The target was the sensory box protein from Carboxydothermus, possibly a single domain of it.

Target sequence: MNLTTIRRYALDILDNINDGVFVTNKKRKIIYWNKAAVEITGKTRKEVLNKSCYEVMNFPQNDQGKCLCENNCPLLSTIKEGKAIKRYRTIFTKGEEKITLEVSTSPIINPLGQVLGGVAVFREIKD

Starting binder: NEEEEEEDEENAEFNDFLDNGGVAPYQFVQLLYALMRLLGNPANLRVFARIIRRMIRDVEDEDDEESRRLYRELRRIYRRLERLLQ

Structure prediction before any mutation:
Amino acid sequence: MNLTTIRRYALDILDNINDGVFVTNKKRKIIYWNKAAVEITGKTRKEVLNKSCYEVMNFPQNDQGKCLCENNCPLLSTIKEGKAIKRYRTIFTKGEEKITLEVSTSPIINPLGQVLGGVAVFREIKD
Amino acid sequence: NEEEEEEDEENAEFNDFLDNGGVAPYQFVQLLYALMRLLGNPANLRVFARIIRRMIRDVEDEDDEESRRLYRELRRIYRRLERLLQ
Repeated sequence: MNLTTIRRYALDILDNINDGVFVTNKKRKIIYWNKAAVEITGKTRKEVLNKSCYEVMNFPQNDQGKCLCENNCPLLSTIKEGKAIKRYRTIFTKGEEKITLEVSTSPIINPLGQVLGGVAVFREIKD
Repeated sequence: NEEEEEEDEENAEFNDFLDNGGVAPYQFVQLLYALMRLLGNPANLRVFARIIRRMIRDVEDEDDEESRRLYRELRRIYRRLERLLQ
């Protein structure tokens, strides 16, 4: 199967599931943002590509505006430690509305154990 | 073709990630395993399984080593998806 066909299948999978999906490189920059991610967040691919995932996903900050992502950042743990994170909850601001997202992440690791990037799947949680 | 060129340019880094030096689509397969672990609801799993089955049909008659490896991984993924959907 040639690489052009593989690319088309990858996009077909990612854009036909209804959970938000994004992929990052090892620097946590977003390299893919699926159609459901656009619908859930209101952010277009052009707005998010090559941006840090923690900036896009509004990672939690303390009352002083200091980022808490060292210990509560799902993709930081995934990229730096090679660990999957399940069902991390965060508040996302969509325009004037605040919504709760549930995010799960998994690393993409080469055979030598090096993390090449991460995958995040997220959905809106409604009470 | 303008839409295809715009999509290719927008997806250039992701396409490079998938292509990773042409090493037996390794990063694509790792992406598939990651998705299988992360997708929780049956509707998403059914879409994933349908597309995996189509890929199996497209690659099953190819005899090169990379296609044979991809076929084995896709079959493994498909069997796991079927069990999850029981």

All structures and outcomes here were computed, and none was tested by experiment.

The first trial combined p.Phe14His and p.Leu39Phe, which in the model appeared to leave the binder worse at binding. The binder's Phe14, in helix 1, had lain against the target's Ala10, Leu11, Leu14, Val23, Ile31 and Tyr32, whereas histidine found no lasting partner. The binder's loop residue 39 still met target Ile17 and Val121. Putting a polar ring into a hydrophobic patch was therefore the likelier cause, and the starting design remained the current lead.

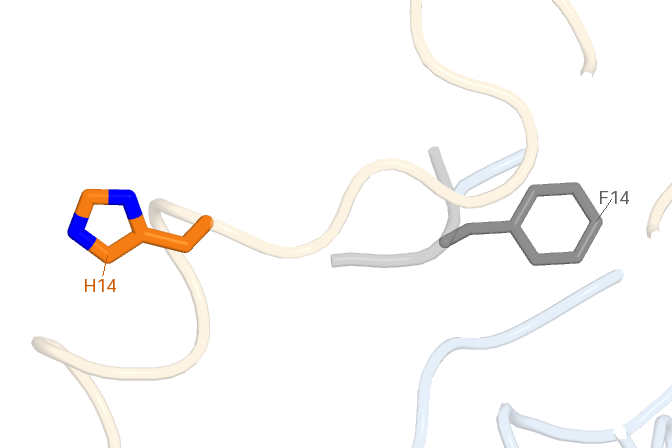
The p.Phe14His site, with the old binder overlaid on the new pose, the old side chain gray, the new one orange and no target residue (blue in these close-ups) near enough to draw. In every panel, a dashed line is a polar contact in that particular model; the text follows the consensus of the predictions, so the two can differ.

Relative to the current lead, p.Asn11Val, p.Phe17Ile and p.Arg54Lys together seemed to strongly disfavor the predicted complex. The binder's Phe17, in helix 1, had covered target Ile31, Ile108 and Leu116. Isoleucine held none of them, suggesting that hydrophobicity was insufficient without the ring's reach. Binder residue 11 gave up only marginal contacts, and Lys54 stayed against target Tyr9.

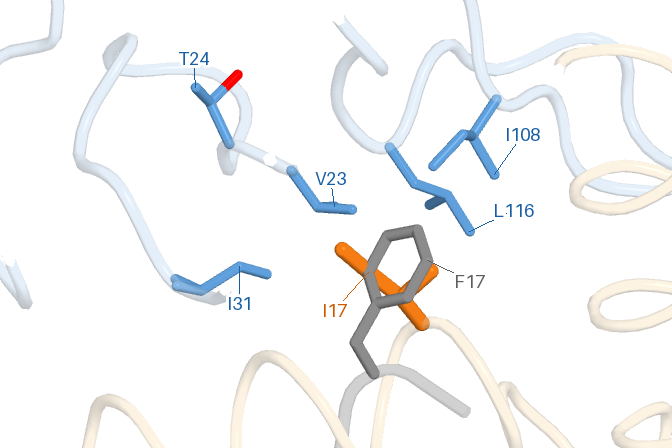
The p.Phe17Ile swap beside target Val23, Ile31, Ile108 and Leu116.

With p.Gln27Phe, p.Leu38Lys and p.Glu62Leu, the binder's predicted hold became much looser. In its helix 2, Phe27 added a contact with target Asn110, while Lys38 kept target Ser104, Thr105, Ser106 and Val121 but lost Val119. The binder's Leu62 could not make glutamate's hydrogen bond to the backbone of target Met1. Either that loss or the cost of pressing a charge against a partly nonpolar strand surface could have contributed.

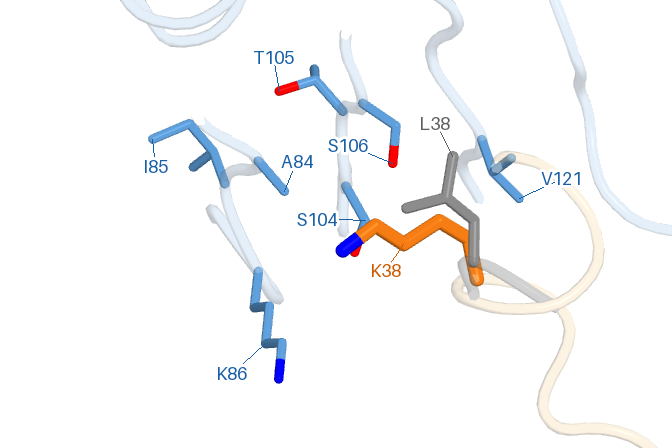
The p.Leu38Lys swap among target Lys86, Ser104, Thr105, Ser106 and Val121.

The variant carrying p.Asp19Tyr, p.Arg54Lys and p.Ser67Ile was predicted to bind far less tightly than the current lead. The binder's Asp19 had formed a salt bridge with target Arg7, but tyrosine lay elsewhere, against target Ile31, Tyr32, Arg45 and Leu49. In binder helix 4, Ile67 lost serine's hydrogen bond to the target's Met1 backbone. Two polar anchors thus vanished together. Lys54 again retained target Tyr9, though it could not be assumed harmless, having appeared in two poorly faring variants.

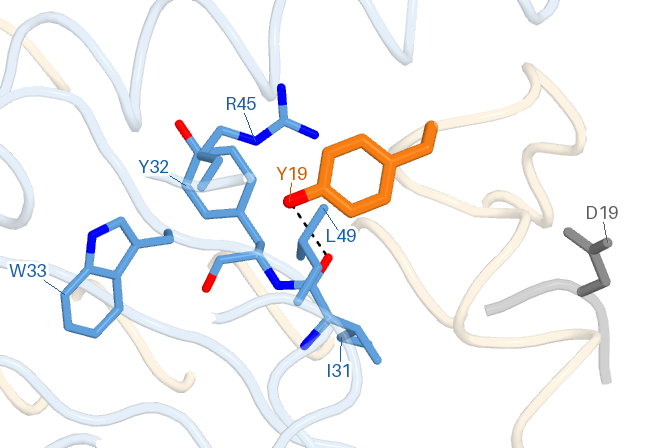
The p.Asp19Tyr swap, with the old binder overlaid on the new pose, near target Ile31, Tyr32, Arg45 and Leu49.

Following p.Asn11Thr and p.Asn44Asp, the modelled complex was about equally stable. The binder's residue 11 stayed peripheral. In helix 3, its Asp44 still touched target Ile17 and hydrogen-bonded to the backbone of Asn18 and Asp19, but brought a negative charge close to that aspartate. The backbone bonds may have offset the repulsion. The current lead was unchanged.

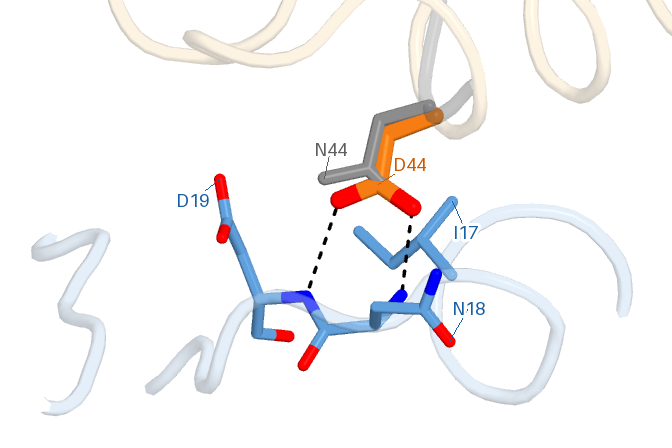
The p.Asn44Asp swap next to target Ile17, Asn18 and Asp19.

The next trial paired p.Gln30Ala with p.Phe48Met, and predicted binding improved. Alanine in binder helix 2 kept glutamine's contact with target Ile108, while methionine in helix 3 only grazed target Ile13, on which phenylalanine had rested. The binder shifted, its Phe14 leaving target Leu14 and reaching Ile108 and Leu116. Less bulk may have allowed a better seating, although neither swap could be credited alone. Both were carried forward in the current lead.

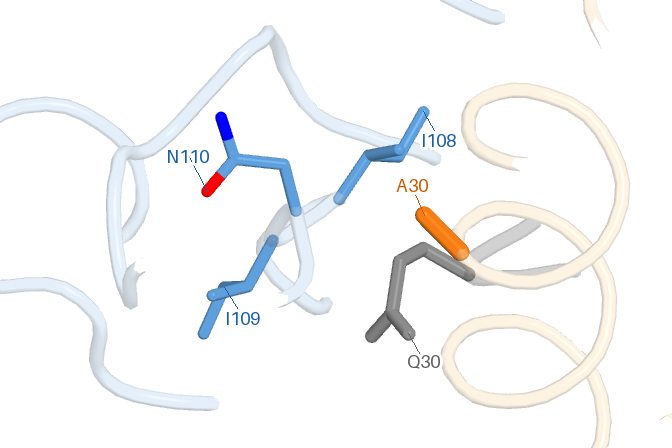
The p.Gln30Ala swap beside target Ile108, Ile109 and Asn110.

In the model, adding p.Asn15Phe, p.Leu38Ala and p.Tyr78His appeared to make the binder better at binding. Its residue 15, in helix 1, exchanged a hydrogen bond to target Asn25 for packing against Arg7 and Leu11, whose aliphatic parts suit an aromatic ring. The binder's Ala38 kept only target Val121 from leucine's broad footprint, and residue 78 had no persistent contact before or after.

The pose moved again, with the binder's Phe14 leaving target Ile108 and Leu116 and gaining Ala10. New nonpolar packing, relief of crowding or both might explain the gain. All three swaps joined the current lead.

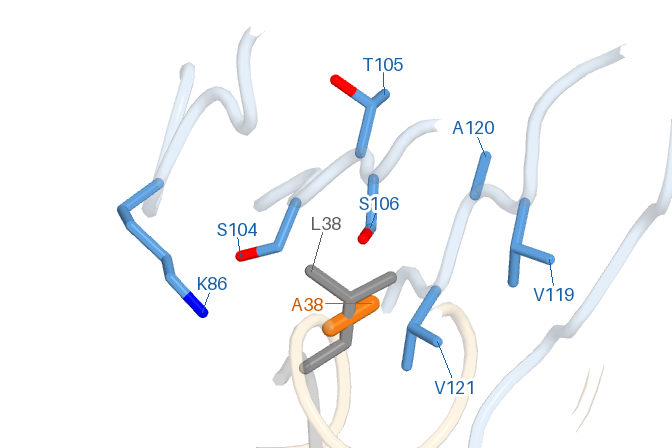
The p.Leu38Ala swap facing target Lys86, Ser104, Ser106, Val119 and Val121.

Against this current lead, p.Glu13Pro, p.Gly40Thr and p.Ala43Arg seemed to leave predicted complex formation essentially unaffected. The binder's Pro13 kept target Ile31 but dropped the hydrogen bond to Asn25. Its Thr40 and Arg43 made contacts where there had been none, the former with target Arg87, the latter with Asn18 and the Asn16 backbone. These probably peripheral exchanges were not retained.

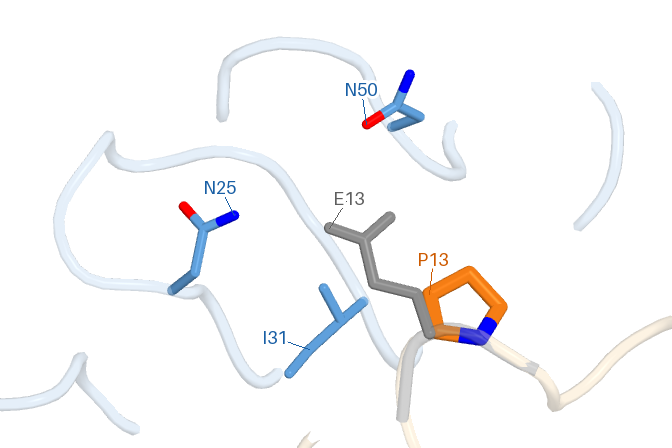
The p.Glu13Pro swap near target Asn25, Ile31 and Asn50.

Under p.Phe28Asn and p.Leu31Val, the modelled hold on the target loosened greatly. Both positions lay in binder helix 2. Phe28 had spanned target Ile6 and Ala10, but asparagine reached only Ile6, and valine met target Ile108 in place of leucine's partner, Val23. Shrinking both side chains and making one polar probably left a hydrophobic surface poorly filled.

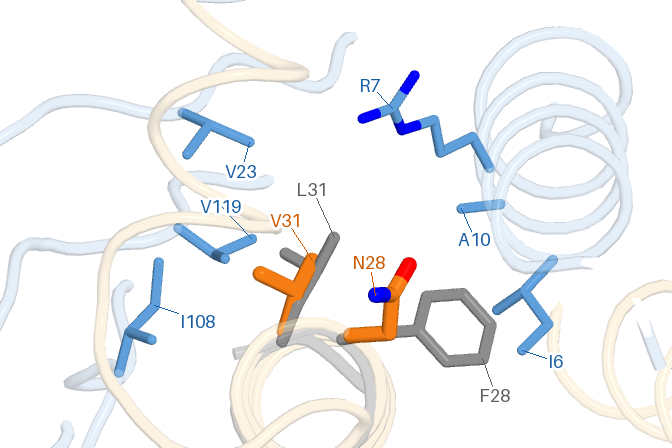
The p.Phe28Asn and p.Leu31Val swaps among target Ile6, Ala10, Val23 and Ile108.

The p.Glu6Leu and p.Ala43Arg variant was expected to bind about as tightly as the current lead. The binder's residue 6 stayed clear of the target in both forms, and its Arg43, early in helix 3, leaned on target Asn18. Once more, an added contact there brought no evident benefit.

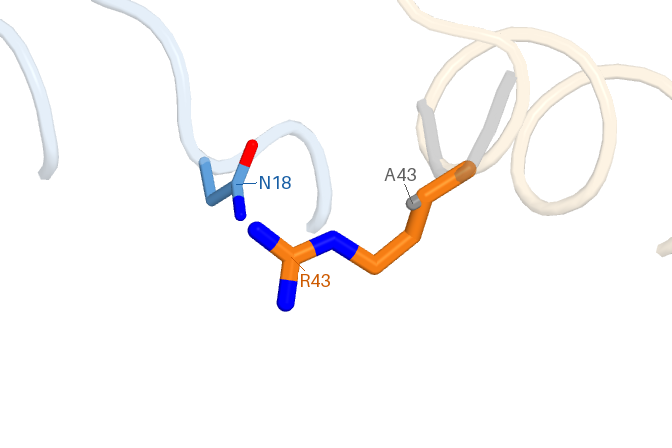
The p.Ala43Arg swap beside target Asn18.

After p.Pro25Lys and p.Asp58Glu, the complex was predicted to be about as stable as before. The binder's loop proline had just brushed target Ile6, whereas lysine lay against it and hydrogen-bonded to the Met1 backbone. In binder helix 3, Glu58 preserved the hydrogen bond to target Tyr9 and also reached Met1. Restraining these long, flexible side chains may have cost what their contacts earned.

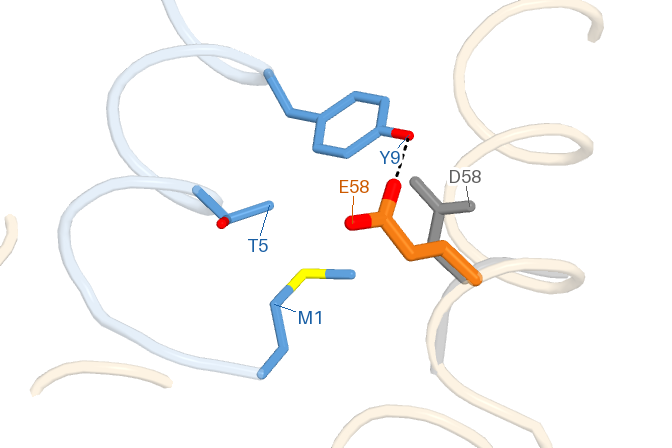
The p.Asp58Glu swap near target Met1, Thr5 and Tyr9.

Another trial introduced p.Glu13Phe and p.Arg37Tyr, and predicted binding held. The binder's Phe13 retained target Ile31 and traded the Asn25 hydrogen bond for contact with Asn50. In its helix 2, Arg37 had only skimmed target Lys86 and Ser106, and Tyr37 made a backbone hydrogen bond to Lys86. As with proline at position 13, the bond to target Asn25 seemed dispensable.

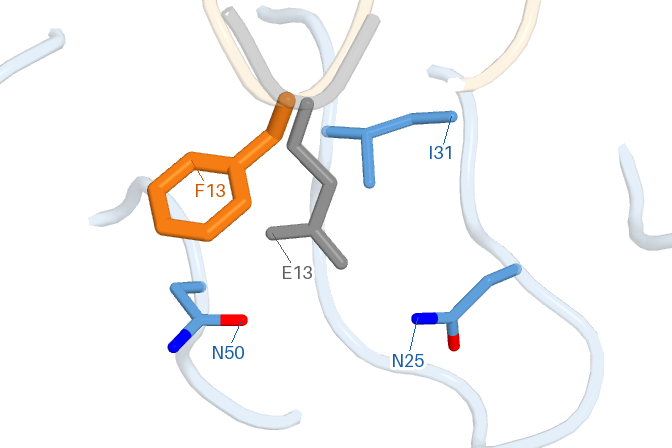
The p.Glu13Phe swap among target Asn25, Ile31 and Asn50.

In the model, p.Phe14Tyr with p.Ile52Lys appeared to leave the binder much worse at binding. Its Tyr14 kept none of phenylalanine's contacts, its Lys52 lost a faint one with target Ile13, and the pose shifted. The result echoed histidine at position 14, suggesting that this patch accommodated polar groups poorly, even a single hydroxyl. The new charge in binder helix 3 could also have contributed.

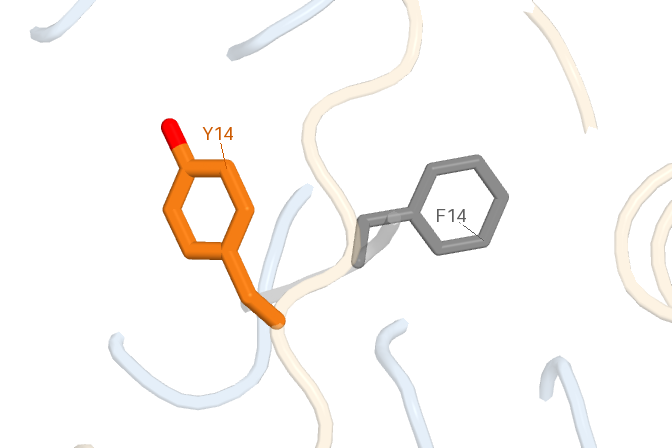
The p.Phe14Tyr site, with the old binder overlaid on the new pose and no target residue near enough to draw.

Relative to the current lead, p.Asp16Glu and p.Leu31Phe seemed neither to favor nor to disfavor the predicted complex. The binder's residue 16 remained off the interface. Its Phe31 kept target Val23 and added Leu14 and Val119, while its Leu35 lost target Leu14. The larger ring apparently fitted, but may have partly taken over a neighbor's role.

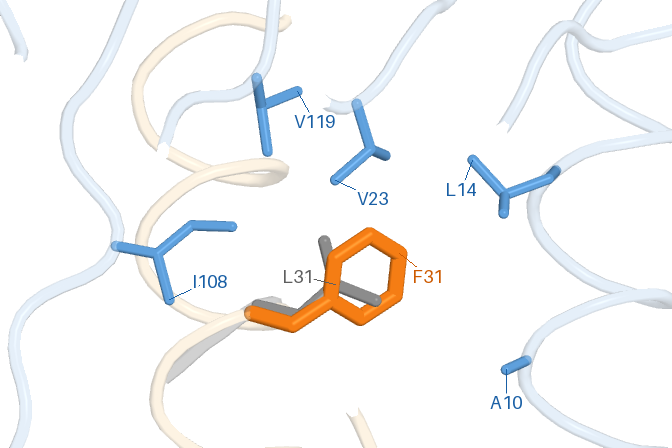
The p.Leu31Phe swap surrounded by target Ala10, Leu14, Val23, Ile108 and Val119.

With p.Glu10Leu and p.Ala34Gly, the predicted hold was neither appreciably tighter nor looser. The binder's Leu10, in helix 1, forfeited a salt bridge to target Arg45 but lay against Lys46 and Leu49. Its Gly34, in helix 2, lost alanine's packing on target Ser106, Ile108 and Val119 while preserving the backbone hydrogen bond to Ser106. That bond may have mattered more than the methyl group.

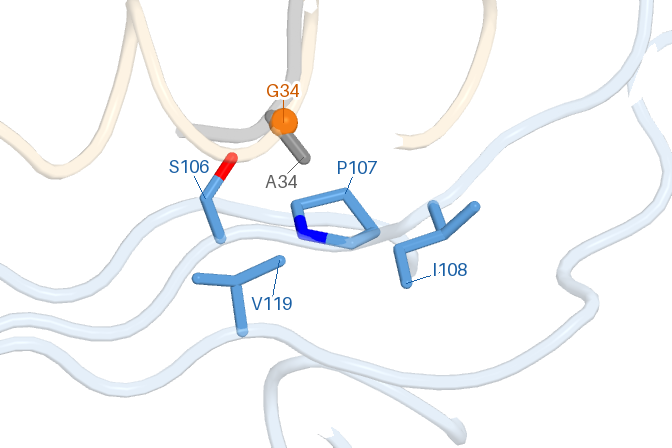
The p.Ala34Gly swap facing target Ser106, Pro107, Ile108 and Val119.

The variant with p.Glu13Pro, p.Tyr26Gln and p.Gly40Thr was computed to bind about as tightly as the current lead. As before, the binder's Pro13 kept target Ile31 without bonding to Asn25, and its Thr40 met target Arg87. Gln26, at the start of binder helix 2, still rested on target Pro111, so that contact did not seem to need a ring.

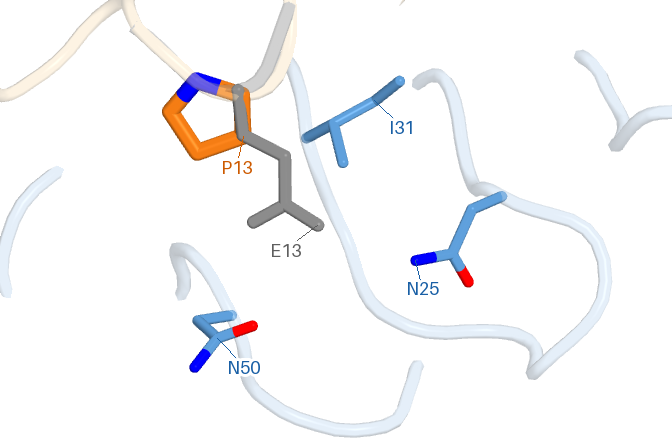
The p.Glu13Pro swap with target Asn25, Ile31 and Asn50.

Following p.Asp8Thr, p.Pro25Ala and p.Ala34Pro, the modelled complex was less stable. The binder's residue 8 still had no regular partner, and residue 25 still only grazed target Ile6. Its Pro34 kept alanine's packing and added target Pro107, but lost the backbone hydrogen bond to Ser106 that glycine had preserved. Proline lacks an amide hydrogen and tends to distort helices, making it the likeliest cause.

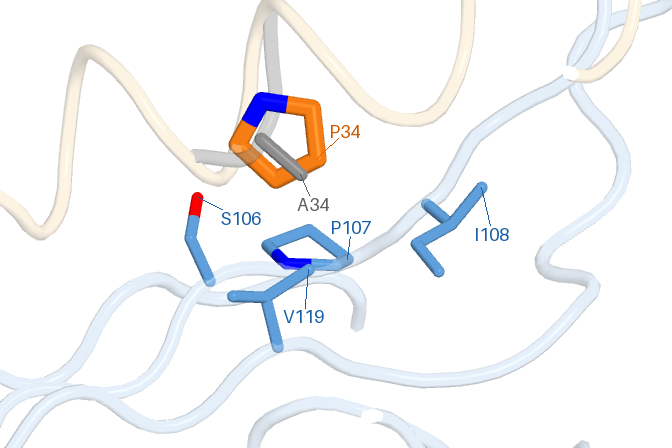
The p.Ala34Pro swap against target Ser106, Pro107, Ile108 and Val119.

The best design overall carried p.Asn15Phe, p.Gln30Ala, p.Leu38Ala, p.Phe48Met and p.Tyr78His. It was predicted to bind better than the starting design, with a confidently modelled interface.

Final binder: NEEEEEEDEENAEFFDFLDNGGVAPYQFVALLYALMRALGNPANLRVMARIIRRMIRDVEDEDDEESRRLYRELRRIHRRLERLLQ

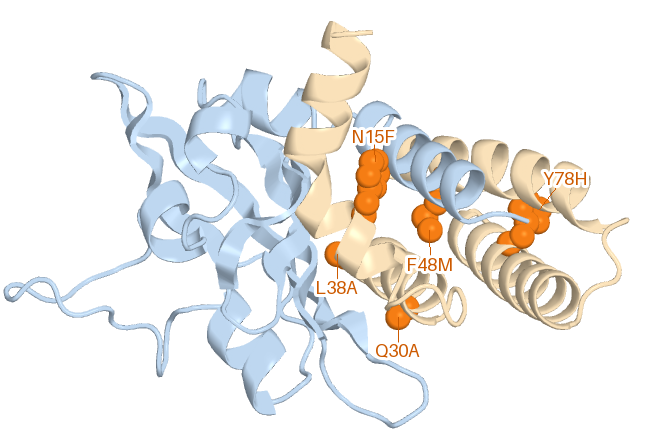
The whole final complex, with the target pale blue, the binder pale orange and side chains that differ from the start shown as orange spheres.

The predictions favored a binder that covered the hydrophobic surface between the target's N-terminal helix and its strands. That meant phenylalanine at binder positions 14, 17 and 28, with leucine or phenylalanine at 31. The best design also placed Phe15 against target Arg7 and Leu11, and small residues at binder positions 30, 34 and 38 facing the strands. Around this core it kept polar anchors: binder Asp19 to target Arg7, binder residue 34 to Ser106, binder Asp58 to Tyr9, and binder Glu62 and Ser67 to the Met1 backbone.

Because swaps always came in groups, each preference was an inference. On that basis, the predictions argued against polar rings at binder position 14, smaller side chains at 17, 28 and 31, lysine at 38, proline at 34, and replacing the anchors at 19, 62 and 67 with nonpolar or aromatic residues. Binder positions 10, 13, 26, 40 and 43 tolerated change without evident gain, so a well-fitted nonpolar core appeared to count for more than extra contacts at the rim.